User: What surface does this nanobody cover on its target, a glyoxalase/fosfomycin resistance/dioxygenase domain-containing protein from Gordonia?

The target sequence, possibly one domain of the protein, is: MAHLNPYISFRTNARDAMEFYRETLGGKLVVTTFEDFPDMVPDPSERTLVMHAQLTTDDDLVLMASDTPSGMPYTAPTGISVSLTSPDADELRRVWTGLSDGGTVTIPFDRAPWGSLFGMFTDRFGIAWMIASDG

The starting nanobody is: QVQLVESGGGLVQPGGSLRLSCAASGFKVEHIHMYWVRQAPGKGPEWLSHMEGFSDYTKYTDSVKGRFTISRDNAKNTLYLQMNSLKPDDTAVYYCVAQPIGFPEYEYWGQGTQVTVSS

Structure prediction before any mutation:
């Protein structure tokens, strides 16, 4: 019984990002910080960074994230998108409105040539999303 | 502060059973990857079983599959290894190991508990 979920690395704003995602997607957010694992973070001021955050939505979708302490290399994600699909168009429009707020729309959320609703954006935290119906 | 304390080892006859415990403090056992690892005299470490963080998924190496069972009690913050049908080849020091999710290069080890299987 395997699970496959997005795991997003942030530089230092994983908590803010995950709280933002919970506001739109709903569900339960659990956050563990480096305070429990101080040897992983040489700089004590970084112990409040997120070691692991997990959002489980009411529909059992799972999104995971962590911050990247200064002693570790970090590259912002490119070439990947988080895809969220649903048969519920009203839900998708609420998700689009919430998640794209403060971000950059790359393909407006509308009826695509193949018949489904589709749109793409980069959110305010730099994470790319695809929102689609009938996925 | 991360601490892992194993207990429940001892001397047992072949075919017997033991239950090892790993009491954890400083973190929640359900929020991290947990492993049982054993080291017999003169051998390298053998990673026997693991239980994933935020999941009930478990996995076993072939040498113990069907005989050993990993479990955890989240209320007691404790990991267990139920060992049945013990063989002399199971003689080793048994360790529990915690590995942070997303940071697999970090491993936190307990002090170990000795299991001796002999006639």
């Amino acid at each position: 019984m395997a699970h496959l979920n997005p795991y997003i690395s942030f530089r230092t704003n994983a908590r803010d990002a995950m709280e933002f995602y919970r506001e739109t997607l709903g569900g339960k957010l659990v956050v563990t910080t480096f305070e429990d694992f101080p040897d992983m973070v040489p700089d004590p001021s970084e112990r409040t960074l997120v070691m692991h955050a997990q959002l489980t939505t009411d529909d059992d979708l799972v999104l995971m994230a962590s911050d990247t302490p200064s002693g570790m290399p970090y590259t912002a994600p490119t070439g990947i998108s988080v895809s969220l699909t649903s048969p519920d168009a009203d839900e998708l429009r609420r998700v689009w409105t919430g998640l794209s707020d403060g971000g950059t729309v790359t393909i407006p959320f509308d009826r695509a040539p193949w018949g489904s609703l589709f749109g793409m954006f980069t959110d305010r935290f730099g994470i790319a999303w695809m929102i689609a119906s009938d996925g | 502060q991360v601490q892992l304390v194993e207990s429940g080892g001892g001397l047992v006859q072949p075919g017997g059973s033991l239950r090892l415990s790993c009491a954890a403090s400083g973190f929640k056992v359900e929020h991290i990857h947990m492993y049982w690892v054993r080291q017999a005299p003169g051998k390298g470490p053998e990673w026997l079983s693991h239980m994933e963080g935020f999941s009930d998924y478990t996995k076993y190496t072939d040498s113990v599959k069907g005989r050993f069972t990993i479990s955890r009690d989240n209320a007691k913050n404790t990991l267990y290894l139920q060992m049945n049908s013990l063989k002399p080849d199971d003689t080793a020091v048994y360790y529990c190991v915690a590995q942070p999710i997303g940071f697999p290069e970090y491993e936190y080890w307990g002090q170990g508990t000795q299991v001796t299987v002999s006639s």

Advisor: It covers a helical stretch, the adjoining strands and nearby loops, including target Phe34, Phe37, Met40, Met51 and His52. Nanobody CDR3 lies across these residues, while CDR1 and CDR2 reach toward target Val30. Numbering is sequential along each chain, with no antibody scheme. All structures and binding effects here are computed, and only experiments could confirm them.

User: Starting with the nanobody's CDR3, what does Phe103→Ile + Tyr106→Trp do?

Advisor: Predicted binding is greatly reduced. Originally, Phe103 nestles among target Phe34, Met40, Met51, Ser66 and Met72, and Tyr106 rests on target Met40. The variant cannot be placed reliably, so its contacts are unknown. The starting design remains the current lead.

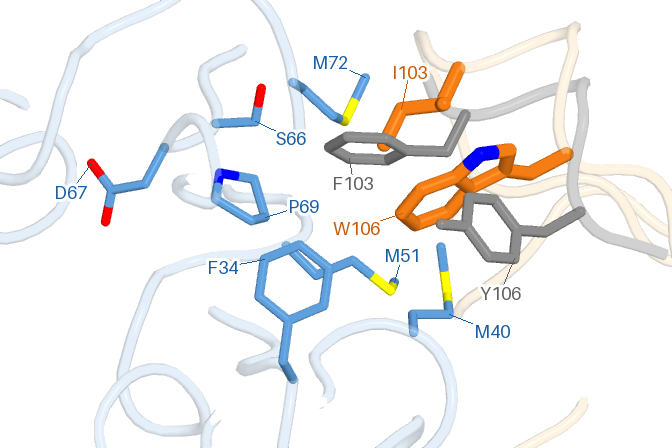
Phe103→Ile + Tyr106→Trp near target Phe34, Met40, Met51 and Met72, with old side chains gray, new ones orange and target residues blue. In every panel, a dashed line is a polar contact in that particular model; only those that persist from model to model count as bonds in the text.

User: What about Ile101→Phe + Tyr106→Leu, also in CDR3?

Advisor: The predicted effect is negative. Ile101 lies against target His52 and Tyr106 against target Met40, but the variant's position is uncertain. Either the added bulk or the lost ring could be responsible.

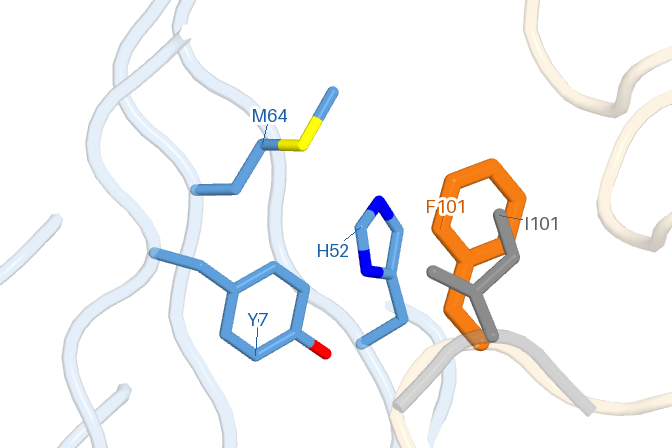
Ile101→Phe near target Tyr7, His52 and Met64.

User: And Gly26→Pro in CDR1 + Tyr57→Trp in CDR2?

Advisor: The pair is predicted to be advantageous and becomes the current lead. Pro26 settles against target Asp36, which glycine only grazes, while Trp57 has less contact with target Met1 than tyrosine does. Proline may add surface and stiffen the loop, though neither replacement is tested alone.

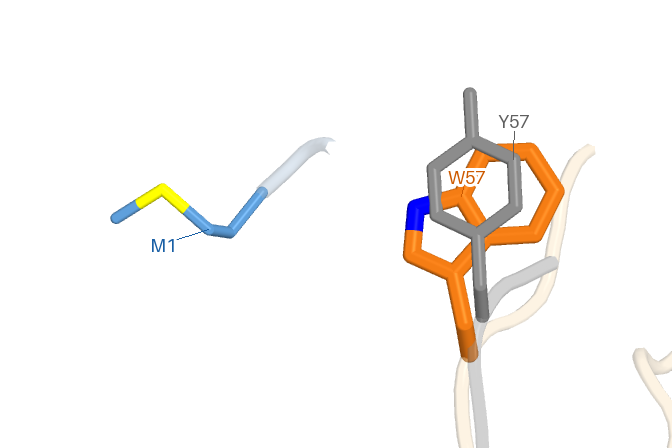
Tyr57→Trp beside target Met1.

User: How does Phe103→Ile fare by itself?

Advisor: It is predicted to be highly damaging. Ile103 keeps target Phe34 and Met40 but no longer reaches Met51, Ser66 or Met72. Nanobody Tyr106 also loses target Met72, although Tyr108 gains target Met40. This largely hydrophobic pocket seems to need a broad ring that a shorter, branched side chain cannot replace.

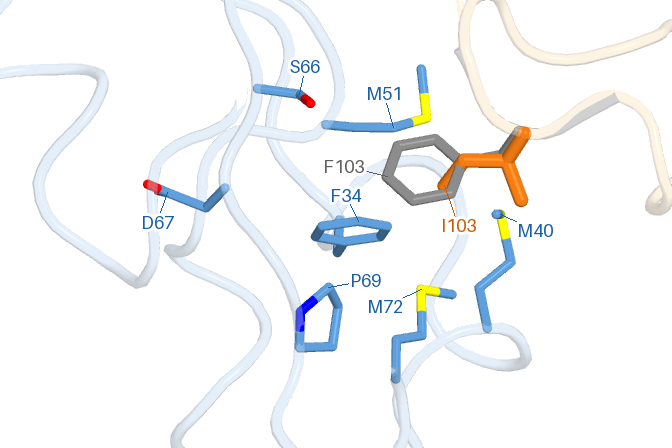
Phe103→Ile among target Phe34, Met40, Met51, Ser66 and Met72.

User: What happens with Pro26→Ala + Pro100→Ser, in CDR1 and CDR3?

Advisor: Predicted binding is reduced. Ala26 only brushes target Asp36. Pro100 touches target Phe37, Met40 and Met51, whereas Ser100 keeps just Met40, and nanobody Tyr106 loses target Met72. Both replacements give up nonpolar surface and backbone rigidity, so either may contribute.

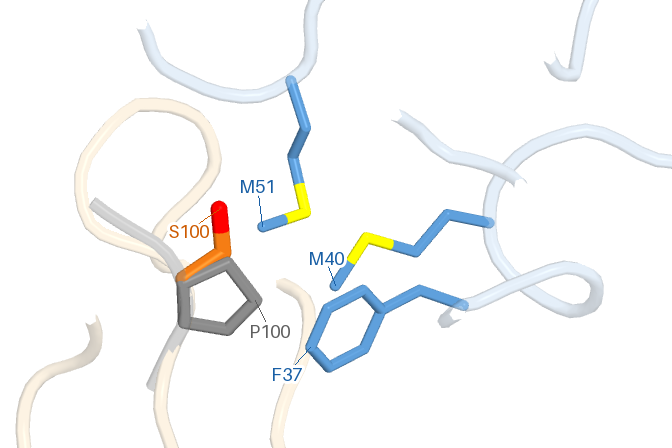
Pro100→Ser near target Phe37, Met40 and Met51.

User: What of Phe54→Leu + Phe103→Trp + Tyr108→Asn, spanning CDR2 and CDR3?

Advisor: Predicted binding is improved, making this the current lead. Trp103 keeps the pocket contacts except target Ser66 and adds a hydrogen bond to the target Met51 backbone. Leu54 retains target Val30 and Gln54 but leaves His52. Asn108 stays on target Phe37 while giving up tyrosine's hydrogen bond to target Asp39. Elsewhere, nanobody Phe27 gains target Asp36, and Tyr106 loses target Met72. Tryptophan's ring NH, which phenylalanine lacks, is a plausible source of the gain, but the credit cannot be separated.

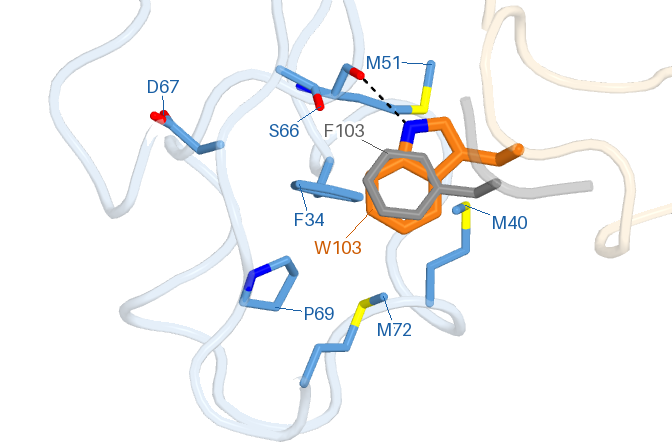
Phe103→Trp among target Phe34, Met40, Met51 and Met72.

User: Does Pro26→Asn alone change anything?

Advisor: Its predicted effect is negative. Proline's ring sits against target Asp36, while asparagine hardly reaches it. In this setting, the polar side chain appears to give up a close fit without finding a hydrogen bond.

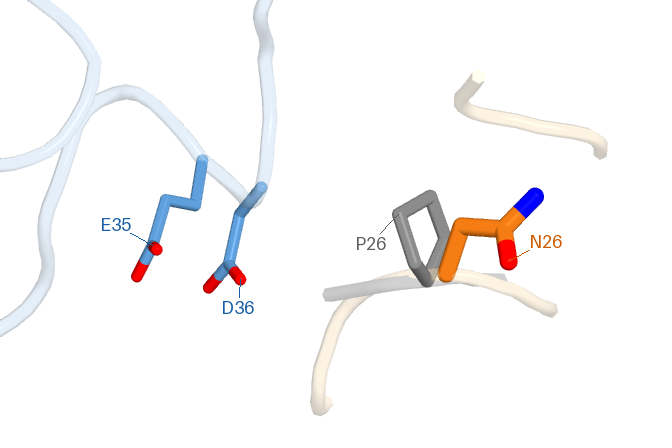
Pro26→Asn beside target Glu35 and Asp36.

User: And Pro26→Arg + Pro100→Gln?

Advisor: Predicted binding is sharply reduced. Arg26 trades contact with target Asp36 for a hydrogen bond to the target Glu35 backbone. Gln100 keeps target Met51 but exchanges Phe37 for His52. Nanobody Ile101 gains target Met64 and a backbone hydrogen bond to target His52, while nanobody Val2 loses target Phe37. The new bonds may not repay the looser hold on that ring.

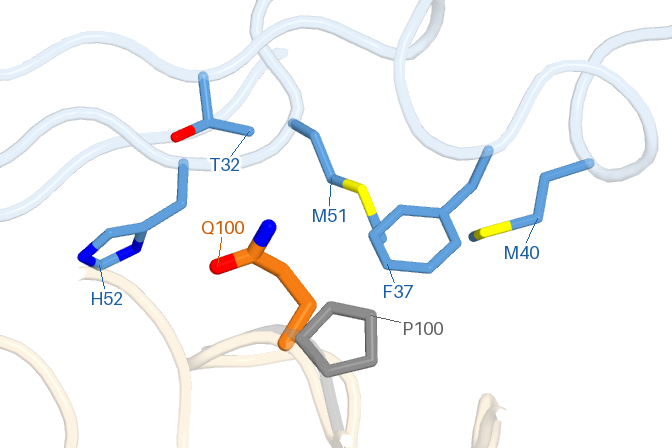
Pro100→Gln near target Phe37, Met40, Met51 and His52.

User: How about Pro26→Asn + Ile32→Val, both in CDR1?

Advisor: This combination is predicted to be advantageous and becomes the current lead. Asn26 now hydrogen-bonds to the target Asp36 backbone, Val32 preserves isoleucine's contact with target Phe37, and nanobody His31 gains target Thr32. Since Asn26 alone is unfavorable, the smaller valine may let the loop settle where the amide can find a partner. Whether valine helps without Asn26 is unknown.

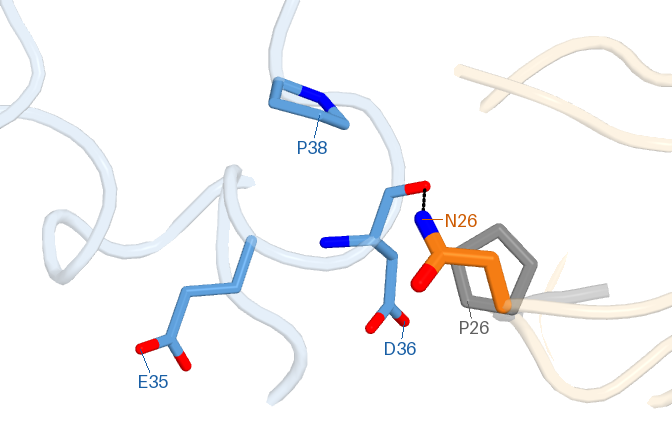
Pro26→Asn near target Glu35, Asp36 and Pro38.

User: What does His31→Ala + Trp57→Tyr do to CDR1 and CDR2?

Advisor: The predicted effect is strongly negative. His31 spans target Val30 and Thr32, whereas alanine merely skims Thr32. Trp57 touches target Met1 in the current lead, but Tyr57 finds no lasting partner. Nanobody Trp103 also loses packing against target Met51. Smaller side chains at these edges may loosen the center, though either replacement could be the cause.

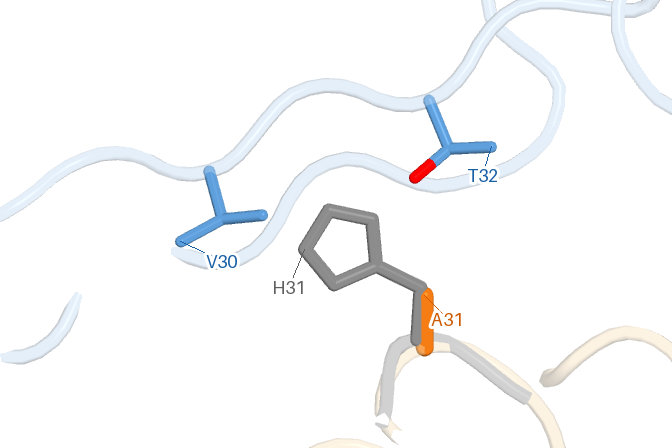
His31→Ala beside target Val30 and Thr32.

User: What about Asn108→Glu in CDR3?

Advisor: Predicted binding is improved, and this variant becomes the current lead. Both side chains lie against target Phe37. The gain belongs to this replacement, but the contacts do not explain it.

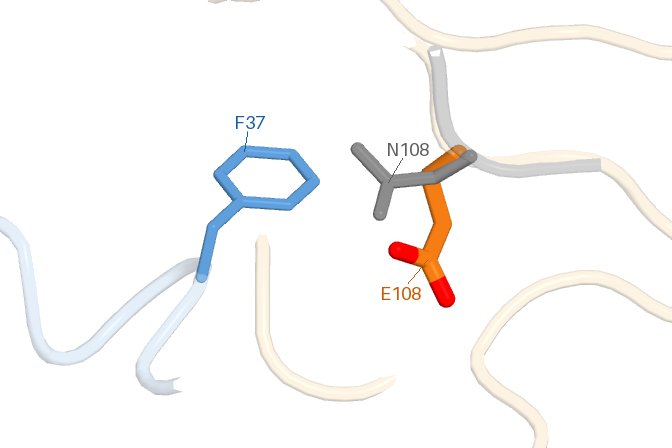
Asn108→Glu beside target Phe37.

User: And Phe27→Gly + Pro100→Arg + Tyr106→Asp, across CDR1 and CDR3?

Advisor: These are predicted to be severely damaging. In the current lead, all three positions touch target Phe37. Phe27 also meets target Asp36, Pro100 target Met40 and Met51, and Tyr106 target Met40. No dependable arrangement emerges for the variant. Removing rings and bringing charges to a hydrophobic patch probably disrupts the fit.

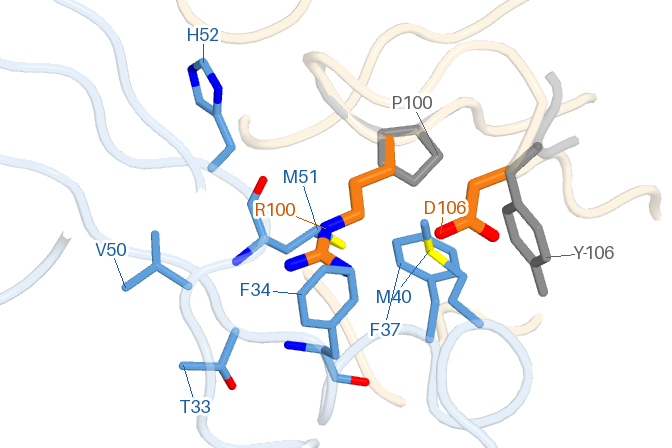
Pro100→Arg + Tyr106→Asp, overlaid on the earlier design's pose, near target Phe37, Met40 and Met51.

User: How does Phe27→Ile + Ala98→Tyr + Ile101→Tyr fare in the same loops?

Advisor: Predicted binding is much reduced. Beforehand, Phe27 meets target Asp36 and Phe37, Ala98 touches that same Phe37, and Ile101 meets target His52. The variant has no trustworthy placement. Tyrosine might crowd the space alanine occupies, but no individual cause is established.

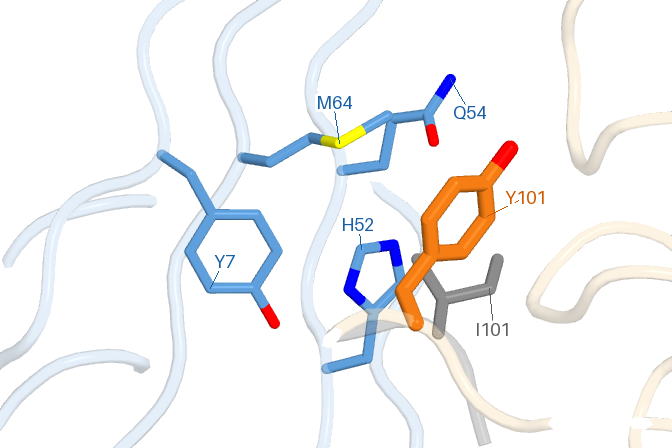
Ile101→Tyr near target Tyr7, His52, Gln54 and Met64.

User: What happens with Ile101→Tyr + Glu108→Gln?

Advisor: The predicted effect is heavily negative. Tyr101 touches target His52 just as isoleucine does. Gln108, however, retains only a glancing contact with target Phe37, and nanobody Ala98 loses it. Either the larger ring or the lost charge might shift CDR3 away from that residue.

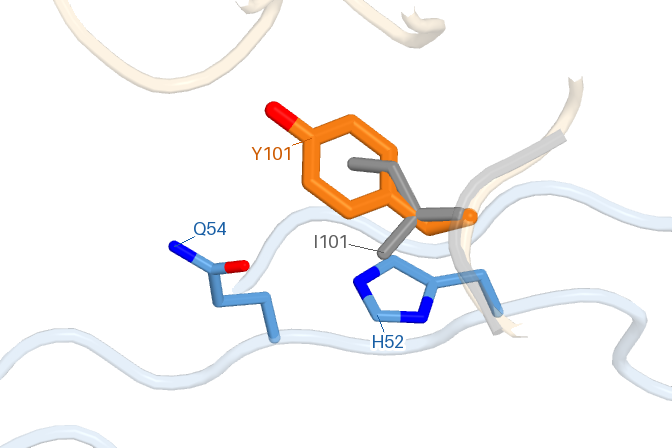
Ile101→Tyr beside target His52 and Gln54.

User: What of Asn26→Arg + Gly102→Tyr, in CDR1 and CDR3?

Advisor: The pair is predicted to be very damaging. Asn26 bonds to the backbone of target Glu35 and Asp36 in the current lead. Arg26 keeps only the Asp36 bond, while leaning on target Asp36 and Pro38. Gly102 scarcely meets target Tyr7, whereas Tyr102 lies against target Tyr7, His52 and Met64. Nanobody Glu108 loses target Phe37, so the added surface may come at the expense of the existing fit.

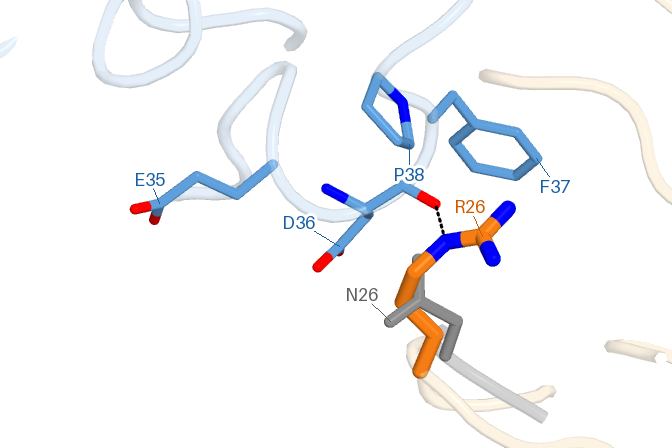
Asn26→Arg near target Glu35, Asp36, Phe37 and Pro38.

User: And Leu54→Phe + Tyr106→Leu?

Advisor: Predicted binding is greatly reduced. Phe54 regains target His52 alongside Val30 and Gln54, and nanobody Trp103 picks up target Pro69. However, Leu106 keeps target Met40 without Phe37, nanobody Ala98 also loses target Phe37, and Asn26 loses its bonds to the target backbone. The missing tyrosine ring may unsettle this region, although Phe54 could contribute.

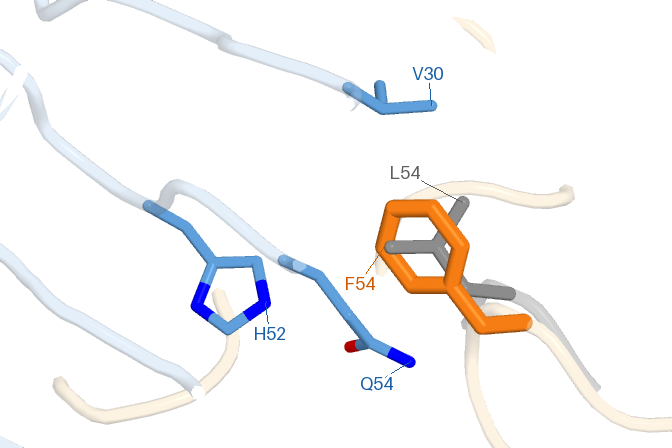
Leu54→Phe near target Val30, His52 and Gln54.

User: What does Phe27→Tyr + Gly102→Leu do?

Advisor: Its predicted effect is strongly negative. Tyr27 preserves the contacts with target Asp36 and Phe37, and Leu102 meets target Tyr7 more fully than glycine does, but nanobody Ala98 loses target Phe37. These modest shifts hardly explain so large a drop. The hydroxyl may fit poorly, or CDR3 may need glycine's backbone freedom.

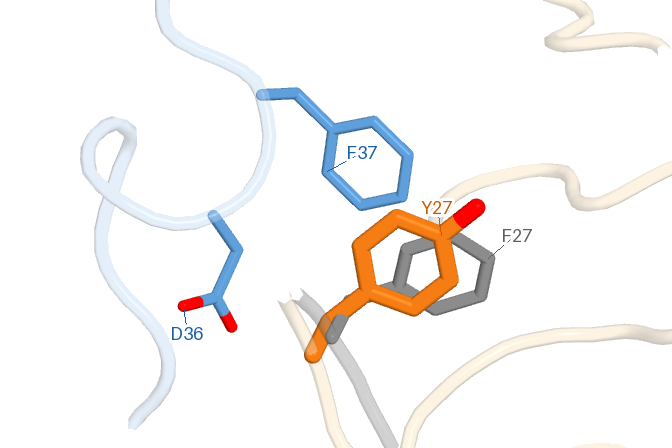
Phe27→Tyr beside target Asp36 and Phe37.

User: How about Leu54→Glu + Gly102→Ser?

Advisor: This variant is predicted to be highly damaging. Leu54 normally rests on target Val30 and Gln54, with Gly102 just brushing target Tyr7, but the variant's binding position is unresolved. A charge beside valine could be costly, as could restricting the loop at glycine.

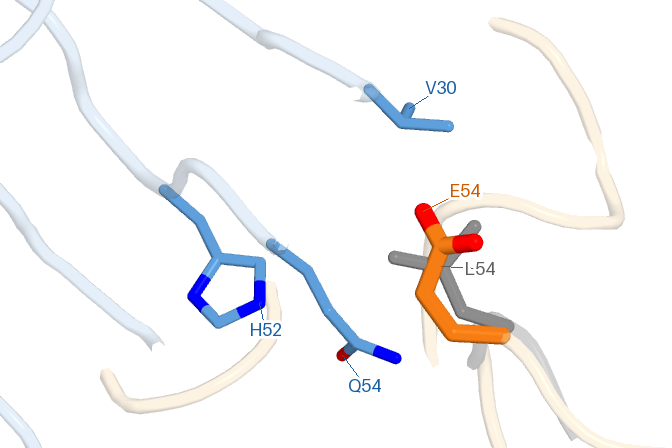
Leu54→Glu near target Val30, His52 and Gln54.

User: Which design is best overall?

Advisor: It is the lead established by Asn108→Glu, with greatly improved predicted binding over the start and a confidently modelled interface. Relative to the starting nanobody, it carries Gly26→Asn + Ile32→Val + Phe54→Leu + Tyr57→Trp + Phe103→Trp + Tyr108→Glu.

Its sequence is: QVQLVESGGGLVQPGGSLRLSCAASNFKVEHVHMYWVRQAPGKGPEWLSHMEGLSDWTKYTDSVKGRFTISRDNAKNTLYLQMNSLKPDDTAVYYCVAQPIGWPEYEEWGQGTQVTVSS

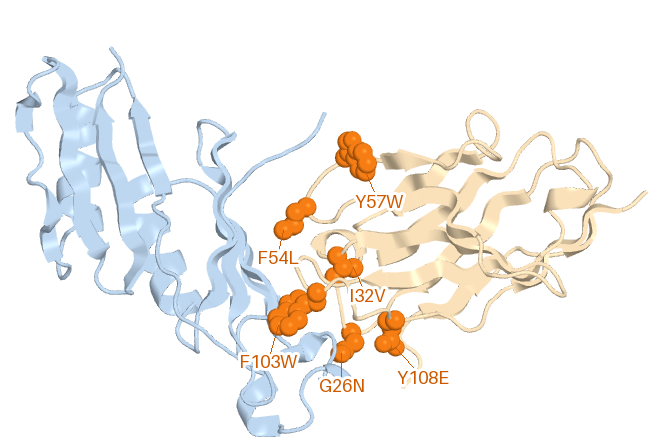
The whole final complex, with the target pale blue, the nanobody pale orange and side chains that differ from the start as orange spheres.

User: What does this target want from a binder?

Advisor: The predictions favor a large aromatic side chain at nanobody position 103, among target Phe34, Met40 and Met72. Tryptophan there also bonds to the target Met51 backbone. They favor surrounding target Phe37 with nanobody rings at Phe27, Pro100 and Tyr106, small side chains at Val32 and Ala98, and glutamate rather than asparagine at 108.

At the edges, they favor nanobody Asn26, paired with Val32, for bonding to the target Glu35 and Asp36 backbone. Nanobody His31 and Leu54 cover target Val30, and Ile101 covers target His52. Most of these preferences come from combined replacements, so individual contributions remain uncertain.

The clearest thing to avoid is shrinking the ring at 103 to isoleucine. More tentatively, the predictions disfavor polar replacements for Pro100, aromatics at 101, and replacing Gly102 or Tyr106. Above all, they disfavor extra contacts that come at the cost of the hold on target Phe37.